# Substitutions in a nanobody against a Bacillaceae molybdenum metabolism regulator

The binder covered a mostly helical surface, bordered by loops, on a molybdenum metabolism regulator from Bacillaceae (possibly one domain of the protein). Aromatic and aliphatic side chains made up much of this patch, with polar and charged residues among them. All structures and binding effects described here were computed, and none is an experimental measurement.

Target sequence: MNKQQFWQLIEQSNKQEEPIEWLTETLAQKEVAEIVDLEYYFQTFQQESYQSRLWAAAYLLMDGCSDDTFDYFCGWLIIQGEETFHKVLESPEYLAAYITEENLGEEGYPQNEELLTAGFDACTLKKTGDIK

Starting nanobody (VHH) sequence: QVQLVESGGGLVQAGGSLRLSCAASGSIDNLLGQGWYRQAPGKQRELVATILSGDGTMYADSVKGRFTISRDNAKNTVYLQMNSLKPEDTAVYYCRHAFERYGSMVGYWGQGTQVTVSS

In silico complex, binder last:
């Protein structure tokens, strides 16, 4: 899996009723090496998101943002797709123009914890035939 | 420790203007962003406007085009210019400063200033 294929997979997941569940099930059909590549790209982009200005923007928008909550915010940002991801990293104030009720994750927050474990869950599903 | 003091609130007629100020005491290292929030009686506190250290701004939809956030770094002060005020803008207005401290994001709150818009 290359960088372009990573983003294509993310964008395909956004077309699904349950994006992270679909992503996990789709990854479980792939070779382990491709699952590892996805985890590499996810960690790479999460590391790129670790900027003090982006954290301050998230902090102010969510009325607080711990280390864990910021990691979930980065997951949410990545799942939004390549264009939104790069625009927000370049100009964190774009978040206010982008955030709508439809773009928010569970409970109406820009957070996605499930993406952080998608590679692990896919490996579990591949071994057992069930997500556990 | 940093203390925040809001000022500039008061009673104003609908259609009027107010300018809120939030001054920080002491030197502020690692200041990354500032914001204005408001809380109307019986409602949750809501974000009104933010300004990031790179001067990027964000506004709630309800205030876009009417309110302007700005700051004076030399005075450690953030402002909220509120124009075309409506009775719905009646609330206690709070400022917040966000800092990086000990590897985490930390925010301080001001005590609030009352804004009352009469019809």
């Amino acid at each position: 899996m290359n960088k372009q294929q990573f983003w294509q997979l993310i964008e395909q997941s956004n077309k699904q009723e349950e994006p992270i569940e679909w992503l996990t099930e789709t990854l479980a059909q792939k070779e382990v090496a491709e699952i590892v590549d996805l985890e590499y790209y996810f960690q790479t982009f999460q590391q790129e998101s670790y900027q003090s200005r982006l954290w301050a923007a998230a902090y102010l928008l969510m009325d607080g943002c711990s280390d864990d909550t910021f990691d979930y915010f980065c997951g949410w940002l990545i799942i939004q797709g390549e264009e939104t991801f790069h625009k927000v990293l370049e100009s964190p104030e774009y978040l206010a123009a982008y955030i709508t009720e439809e773009n928010l994750g569970e409970e109406g927050y820009p957070q996605n914890e499930e993406l952080l474990t998608a590679g692990f869950d896919a490996c579990t599903l591949k071994k057992t035939g069930d997500i556990k | 420790q940093v203390q925040l003091v809001e000022s500039g609130g008061g009673l104003v007629q609908a259609g009027g203007s107010l300018r809120l100020s939030c001054a920080a005491s002491g030197s502020i290292d690692n200041l990354l962003g500032q914001g204005w929030y408001r809380q109307a009686p019986g409602k949750q506190r809501e974000l009104v406007a933010t300004i990031l250290s790179g001067d990027g701004t964000m506004y709630a939809d309800s205030v876009k085009g009417r309110f302007t956030i700005s700051r004076d770094n030399a005075k450690n002060t953030v402002y909220l210019q509120m124009n075309s005020l409506k009775p719905e803008d009646t609330a206690v207005y709070y400022c917040r400063h966000a800092f990086e401290r000990y590897g985490s994001m930390v925010g301080y709150w001001g005590q609030g200033t009352q804004v009352t818009v009469s019809s």

Numbering is sequential along each chain and follows no antibody scheme. In the starting model, the binder's three variable loops (CDR1 to CDR3) and several framework residues gathered around target residues S52 to D63, with CDR2 also reaching target P92, E93 and A96. Each candidate added one substitution to the template, meaning the best design up to that point, and was compared with it.

## 1. G35D

Computed against the template, G35D was about flat for binding. Binder G35, in CDR1, had only grazed target L60. The aspartate hydrogen-bonded to and packed against target Y40, but the nanobody had adopted a different pose, so these contacts were not simple additions to the old interface. The starting design remained the template.

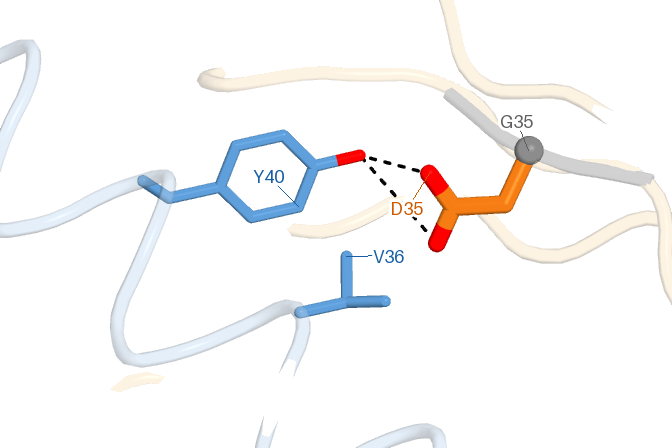
G35D near target V36 and Y40, with the old binder laid onto the new pose (old side chain gray, new one orange, target residues blue). Only one of the repeated predictions is pictured each time, with dashes for its possible hydrogen bonds; the text counts only contacts that most of the models share.

## 2. G33Y

The sequence containing G33Y was predicted to bind the target far more loosely. Binder G33, in CDR1, had made faint contact with target L60, and the variant could not be placed with confidence. The ring may have lacked room, or the loop may have needed glycine's flexibility. Glycine was retained.

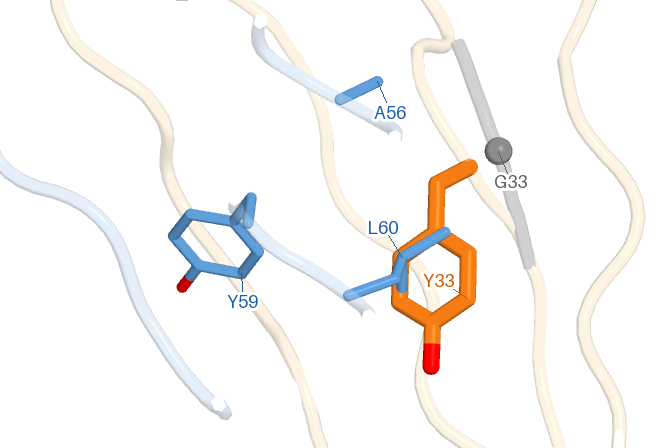
G33Y laid onto the earlier design's pose, with target A56, Y59 and L60.

## 3. L32Q

With L32Q introduced, predicted affinity rose sharply. Binder L32, in CDR1, had packed against target S52 and A56. Glutamine kept only the S52 contact, while binder L52 in CDR2 gained one with A56. A polar amide may suit the neighborhood of a serine better than leucine does, although no new hydrogen bond appeared to account for so large a gain. This candidate became the template.

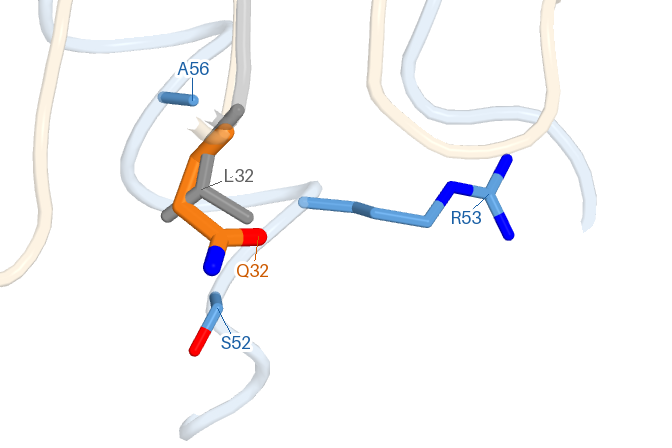
L32Q beside target S52, R53 and A56.

## 4. S104P

Were the binder to take on S104P, the predicted result would be a loss of binding. Binder S104, in CDR3, had hydrogen-bonded to target D67, whereas proline merely brushed D67 and W55. Proline offers a carboxylate no hydrogen-bond donor, which plausibly explained the loss. Binder M58 gained contact with target L61, but the substitution was not kept.

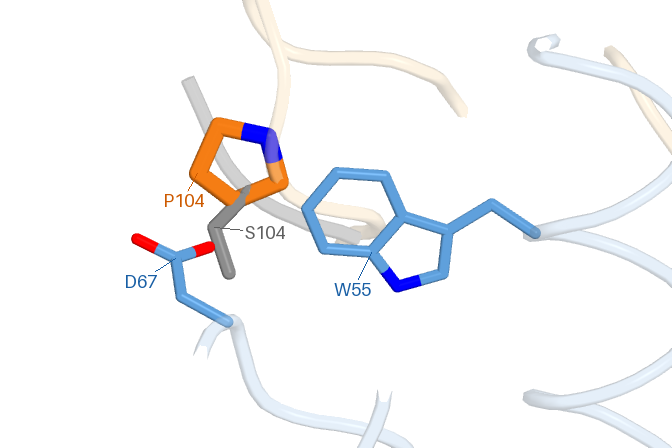
S104P near target W55 and D67.

## 5. L52Y

With L52Y included, the binder was expected to underperform the template by a wide margin. Binder L52 had rested against target A56, A57, P92 and E93. Tyrosine kept A57 and E93 and reached L60, but lost A56 and P92, and binder A98 came off target Y59. The long, flat ring probably fitted poorly between helix and loop, so leucine stayed.

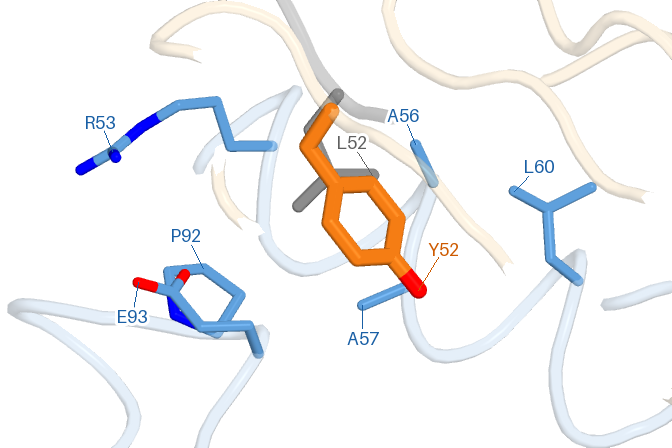
L52Y among target R53, A56, A57, L60, P92 and E93.

## 6. E100D

In the computed comparison, E100D left binding about level. Binder E100, in CDR3, had hydrogen-bonded to target S52, and the shorter aspartate preserved that bond while also packing against the serine. Binder M105 gained contact with target S52, and binder M58 with target L61. Either carboxylate apparently served as an acceptor, and the template was unchanged.

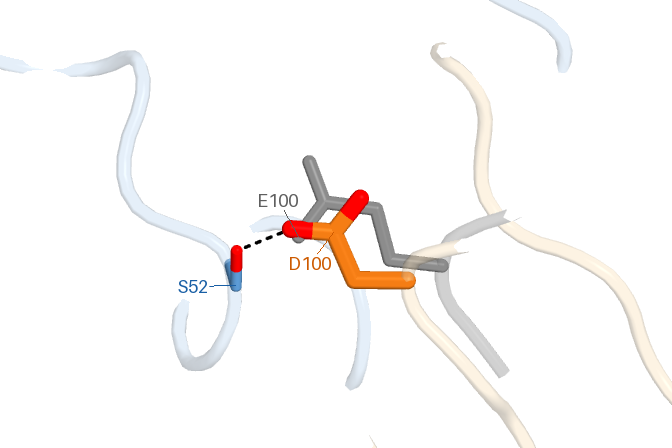
E100D beside target S52.

## 7. T57L

The sequence containing T57L bound with essentially unchanged tightness in the model. Binder T57, in CDR2, had lightly touched target E93 and Y94, and leucine only skimmed E93. The added hydrophobic bulk seemed to find little to cover. Contact between binder M58 and target L61 appeared again without evident benefit, and threonine was retained.

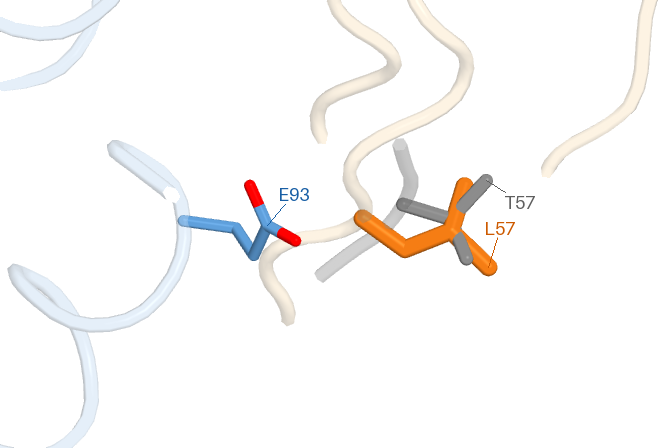
T57L near target E93.

## 8. V106P

Once V106P was introduced, modelled affinity fell steeply. Binder V106, in CDR3, had scarcely contacted target Y59, and proline packed against target G64 instead. Binder A98 gained contact with target A56, and binder R101 with target Y50 and W55. However, the hydrogen bonds from binder E100 to target S52 and from the binder G107 backbone to target Y59 disappeared, as did the packing of binder M105 on target A56. Proline's constrained backbone probably reshaped the loop, and the candidate was dropped.

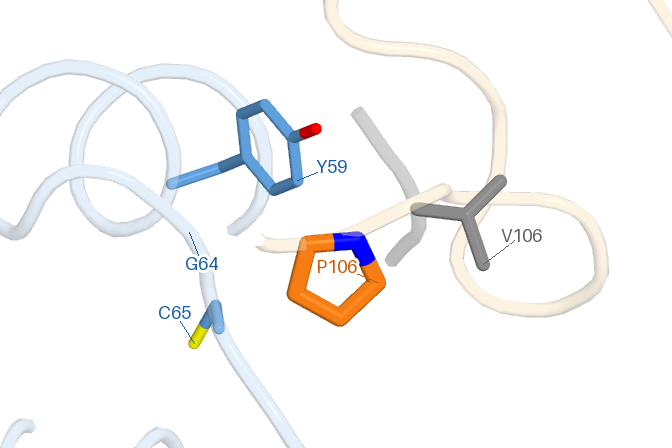
V106P with target Y59, G64 and C65, the old binder laid onto the new pose.

## 9. A98Y

Adopting A98Y would, by prediction, bring a large loss of binding. Binder A98, in CDR3, had sat against target Y59 and L60, and the tyrosine variant yielded no reliable docking arrangement. A space filled by a methyl group probably could not admit a phenol ring. Alanine was kept.

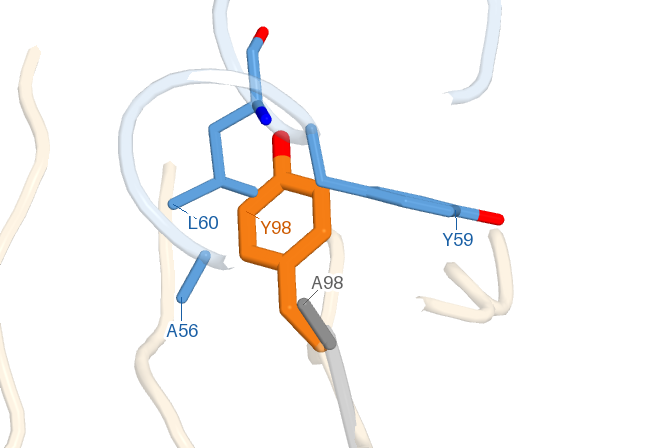
A98Y laid onto the earlier design's pose, with target A56, Y59 and L60.

## 10. G103P

As long as G103P was included, the binder was predicted to trail the template. Binder G103, in CDR3, had lain at the fringe of target W55 and D67, and proline retained only slight contact with W55. Binder M58 again picked up target L61. These small changes explained little, and restriction of the loop backbone was a possible cause. The template stood.

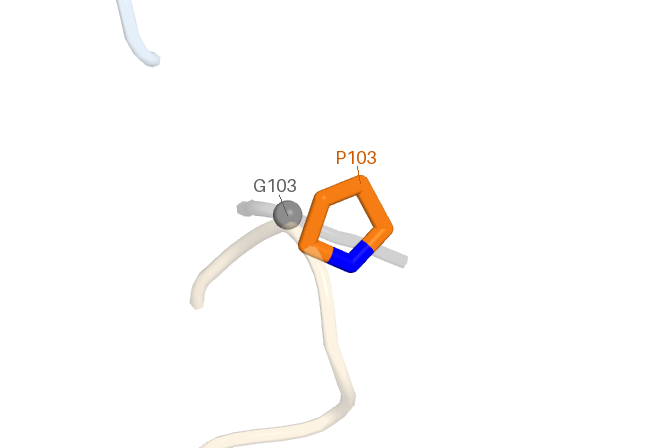
Close-up of G103P, with no target residue near enough to be drawn.

## 11. V106E

Computed against the template, V106E was roughly neutral for binding. Like valine, glutamate made only marginal contact with target Y59, and the binder M58 contact with target L61 recurred. Tolerance of a charge suggested that this side chain faced mostly toward solvent. The substitution was not carried forward.

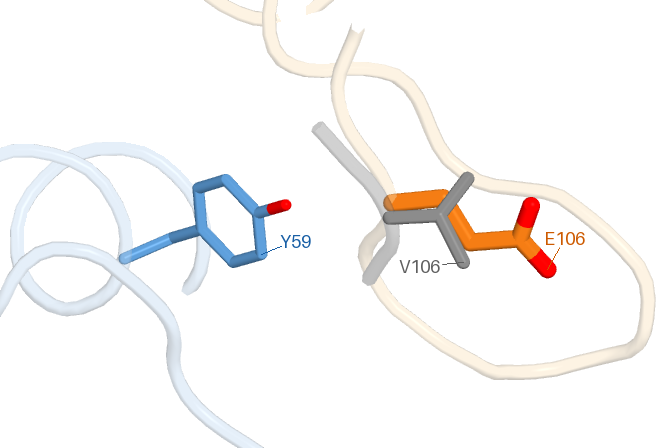
V106E near target Y59.

## 12. V106A

The sequence containing V106A was predicted to bind about as tightly as the template, which stayed in place. Alanine also just grazed target Y59, while binder M58 and M105 gained contacts with target L61 and S52, respectively. Taken with the glutamate and proline results, this suggested that backbone shape mattered more than side chain identity at binder position 106.

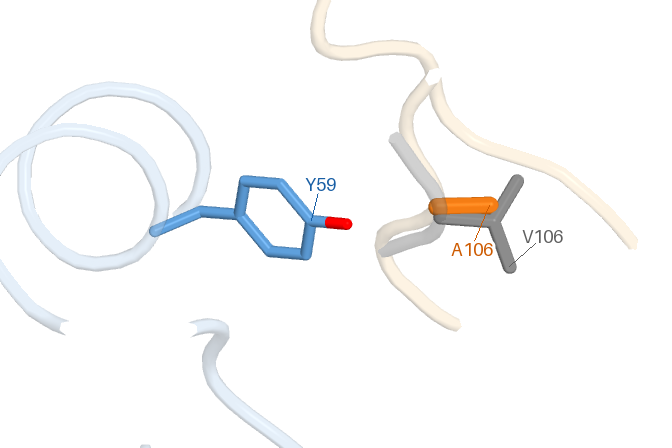
V106A near target Y59.

## 13. M105H

With M105H in place, computed affinity dropped markedly. Binder M105, in CDR3, had stretched across target W55, A56 and Y59, whereas histidine reached only W55. A new contact between binder A98 and target A56 did not compensate. Flexible, nonpolar methionine probably followed this aromatic surface better than a rigid, polar imidazole, and it was retained.

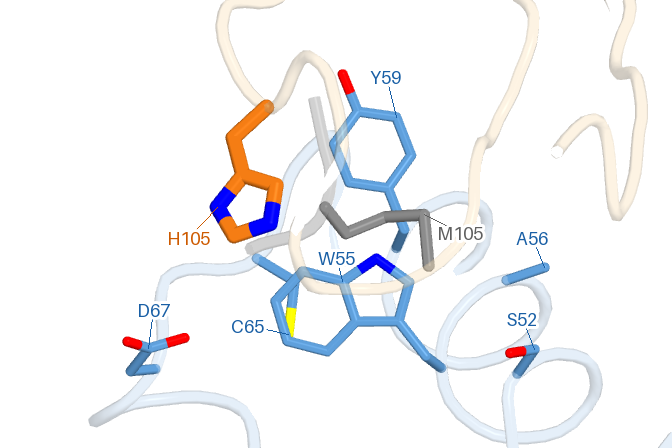
M105H with target S52, W55, A56, Y59, C65 and D67.

## 14. R96F

Were R96F incorporated, the expected result would be a severe loss of binding. Binder R96, at the base of CDR3, had hydrogen-bonded to target Y59 and packed against Y59 and L60. No dependable pose was obtained with phenylalanine, which has neither arginine's donor groups nor its flexible reach. Either deficit could have been responsible, and arginine stayed.

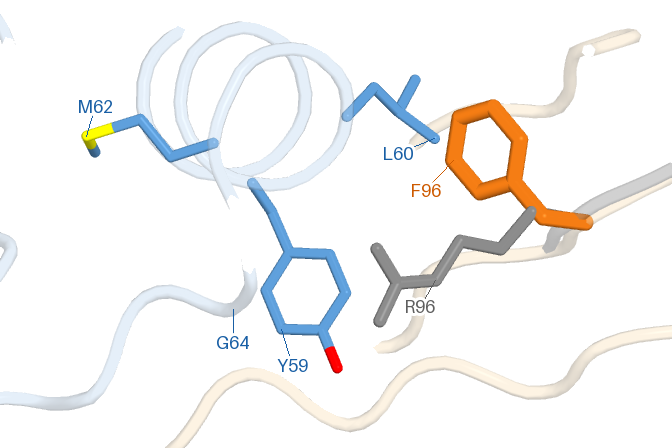
R96F laid onto the earlier design's pose, with target Y59, L60, M62 and G64.

## 15. M58W

With M58W included, the binder was predicted to outbind the template. Binder M58, in CDR2, had packed against target E93 and A96, and tryptophan added Y94, suggesting that the broad indole covered this loop and helix more fully.

Other contacts shifted too. Binder L52 exchanged target A56 for R53, and binder T50 left target L60. Binder R96 replaced its earlier hydrogen bond to target Y59 with bonds to the target backbone at Y59 and M62. This candidate became the template.

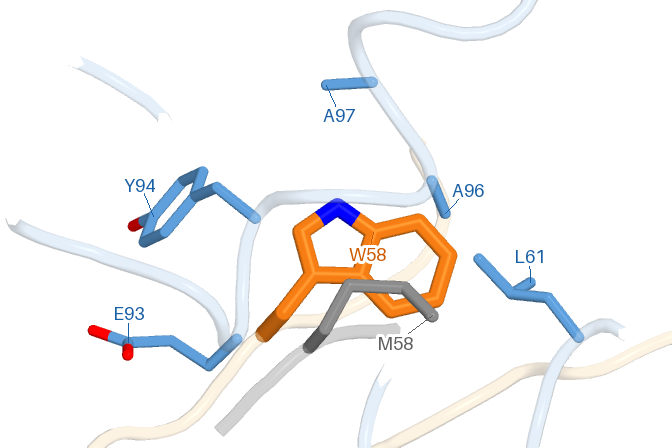
M58W among target L61, E93, Y94, A96 and A97.

## 16. G107V

Computed against the updated template, G107V was strongly negative for binding. Binder G107, in CDR3, had hydrogen-bonded through its backbone to target Y59, and valine replaced that bond with packing. Binder W58 lost target E93 and Y94, and binder L52 lost target R53. A salt bridge from binder R45 to target D63 and packing of binder E100 on target S52 did not offset these losses. The branched side chain probably nudged the nanobody out of position, and glycine was kept.

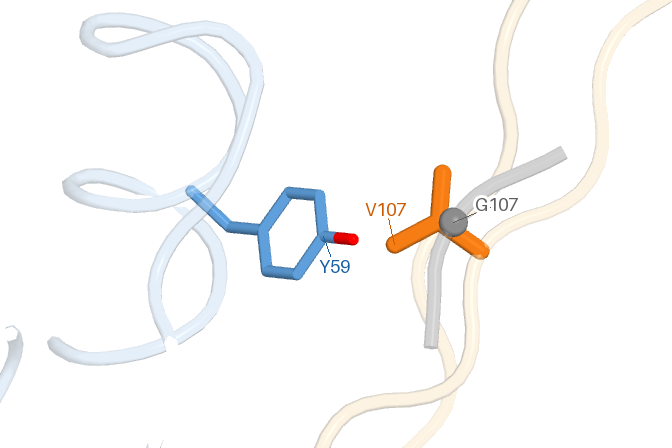
G107V beside target Y59.

## What the predictions favored

The best design combined L32Q and M58W. It had a confidently modelled interface and was predicted to bind far better than the starting nanobody.

Final sequence: QVQLVESGGGLVQAGGSLRLSCAASGSIDNLQGQGWYRQAPGKQRELVATILSGDGTWYADSVKGRFTISRDNAKNTVYLQMNSLKPEDTAVYYCRHAFERYGSMVGYWGQGTQVTVSS

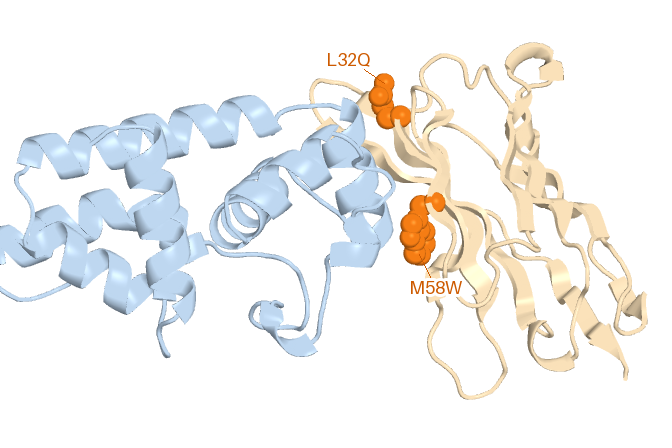
The whole final complex, with the target pale blue, the binder pale orange and the side chains that differ from the start as orange spheres.

Around target W55, A56, Y59 and L60, the predictions favored a close-fitting CDR3, with a flexible hydrophobic residue at binder position 105, arginine at 96, and small residues at 98 and 107. Near target S52, they favored glutamine over leucine at binder position 32 and accepted either acid at 100. Target D67 appeared to suit a hydrogen-bond donor at binder position 104.

Toward target P92 to A96, the preferred binder residues were a compact aliphatic at 52 and a broad aromatic at 58. Framework Y37 and L47 of the binder engaged the target L60 backbone and L61, respectively, but were never varied.

Binder positions 57 and 106 tolerated some change without predicted gain. The predictions argued against tyrosine at binder positions 33, 52 and 98, proline at 103, 104 and 106, and replacements that gave up the hydrogen bonding or packing around target Y59.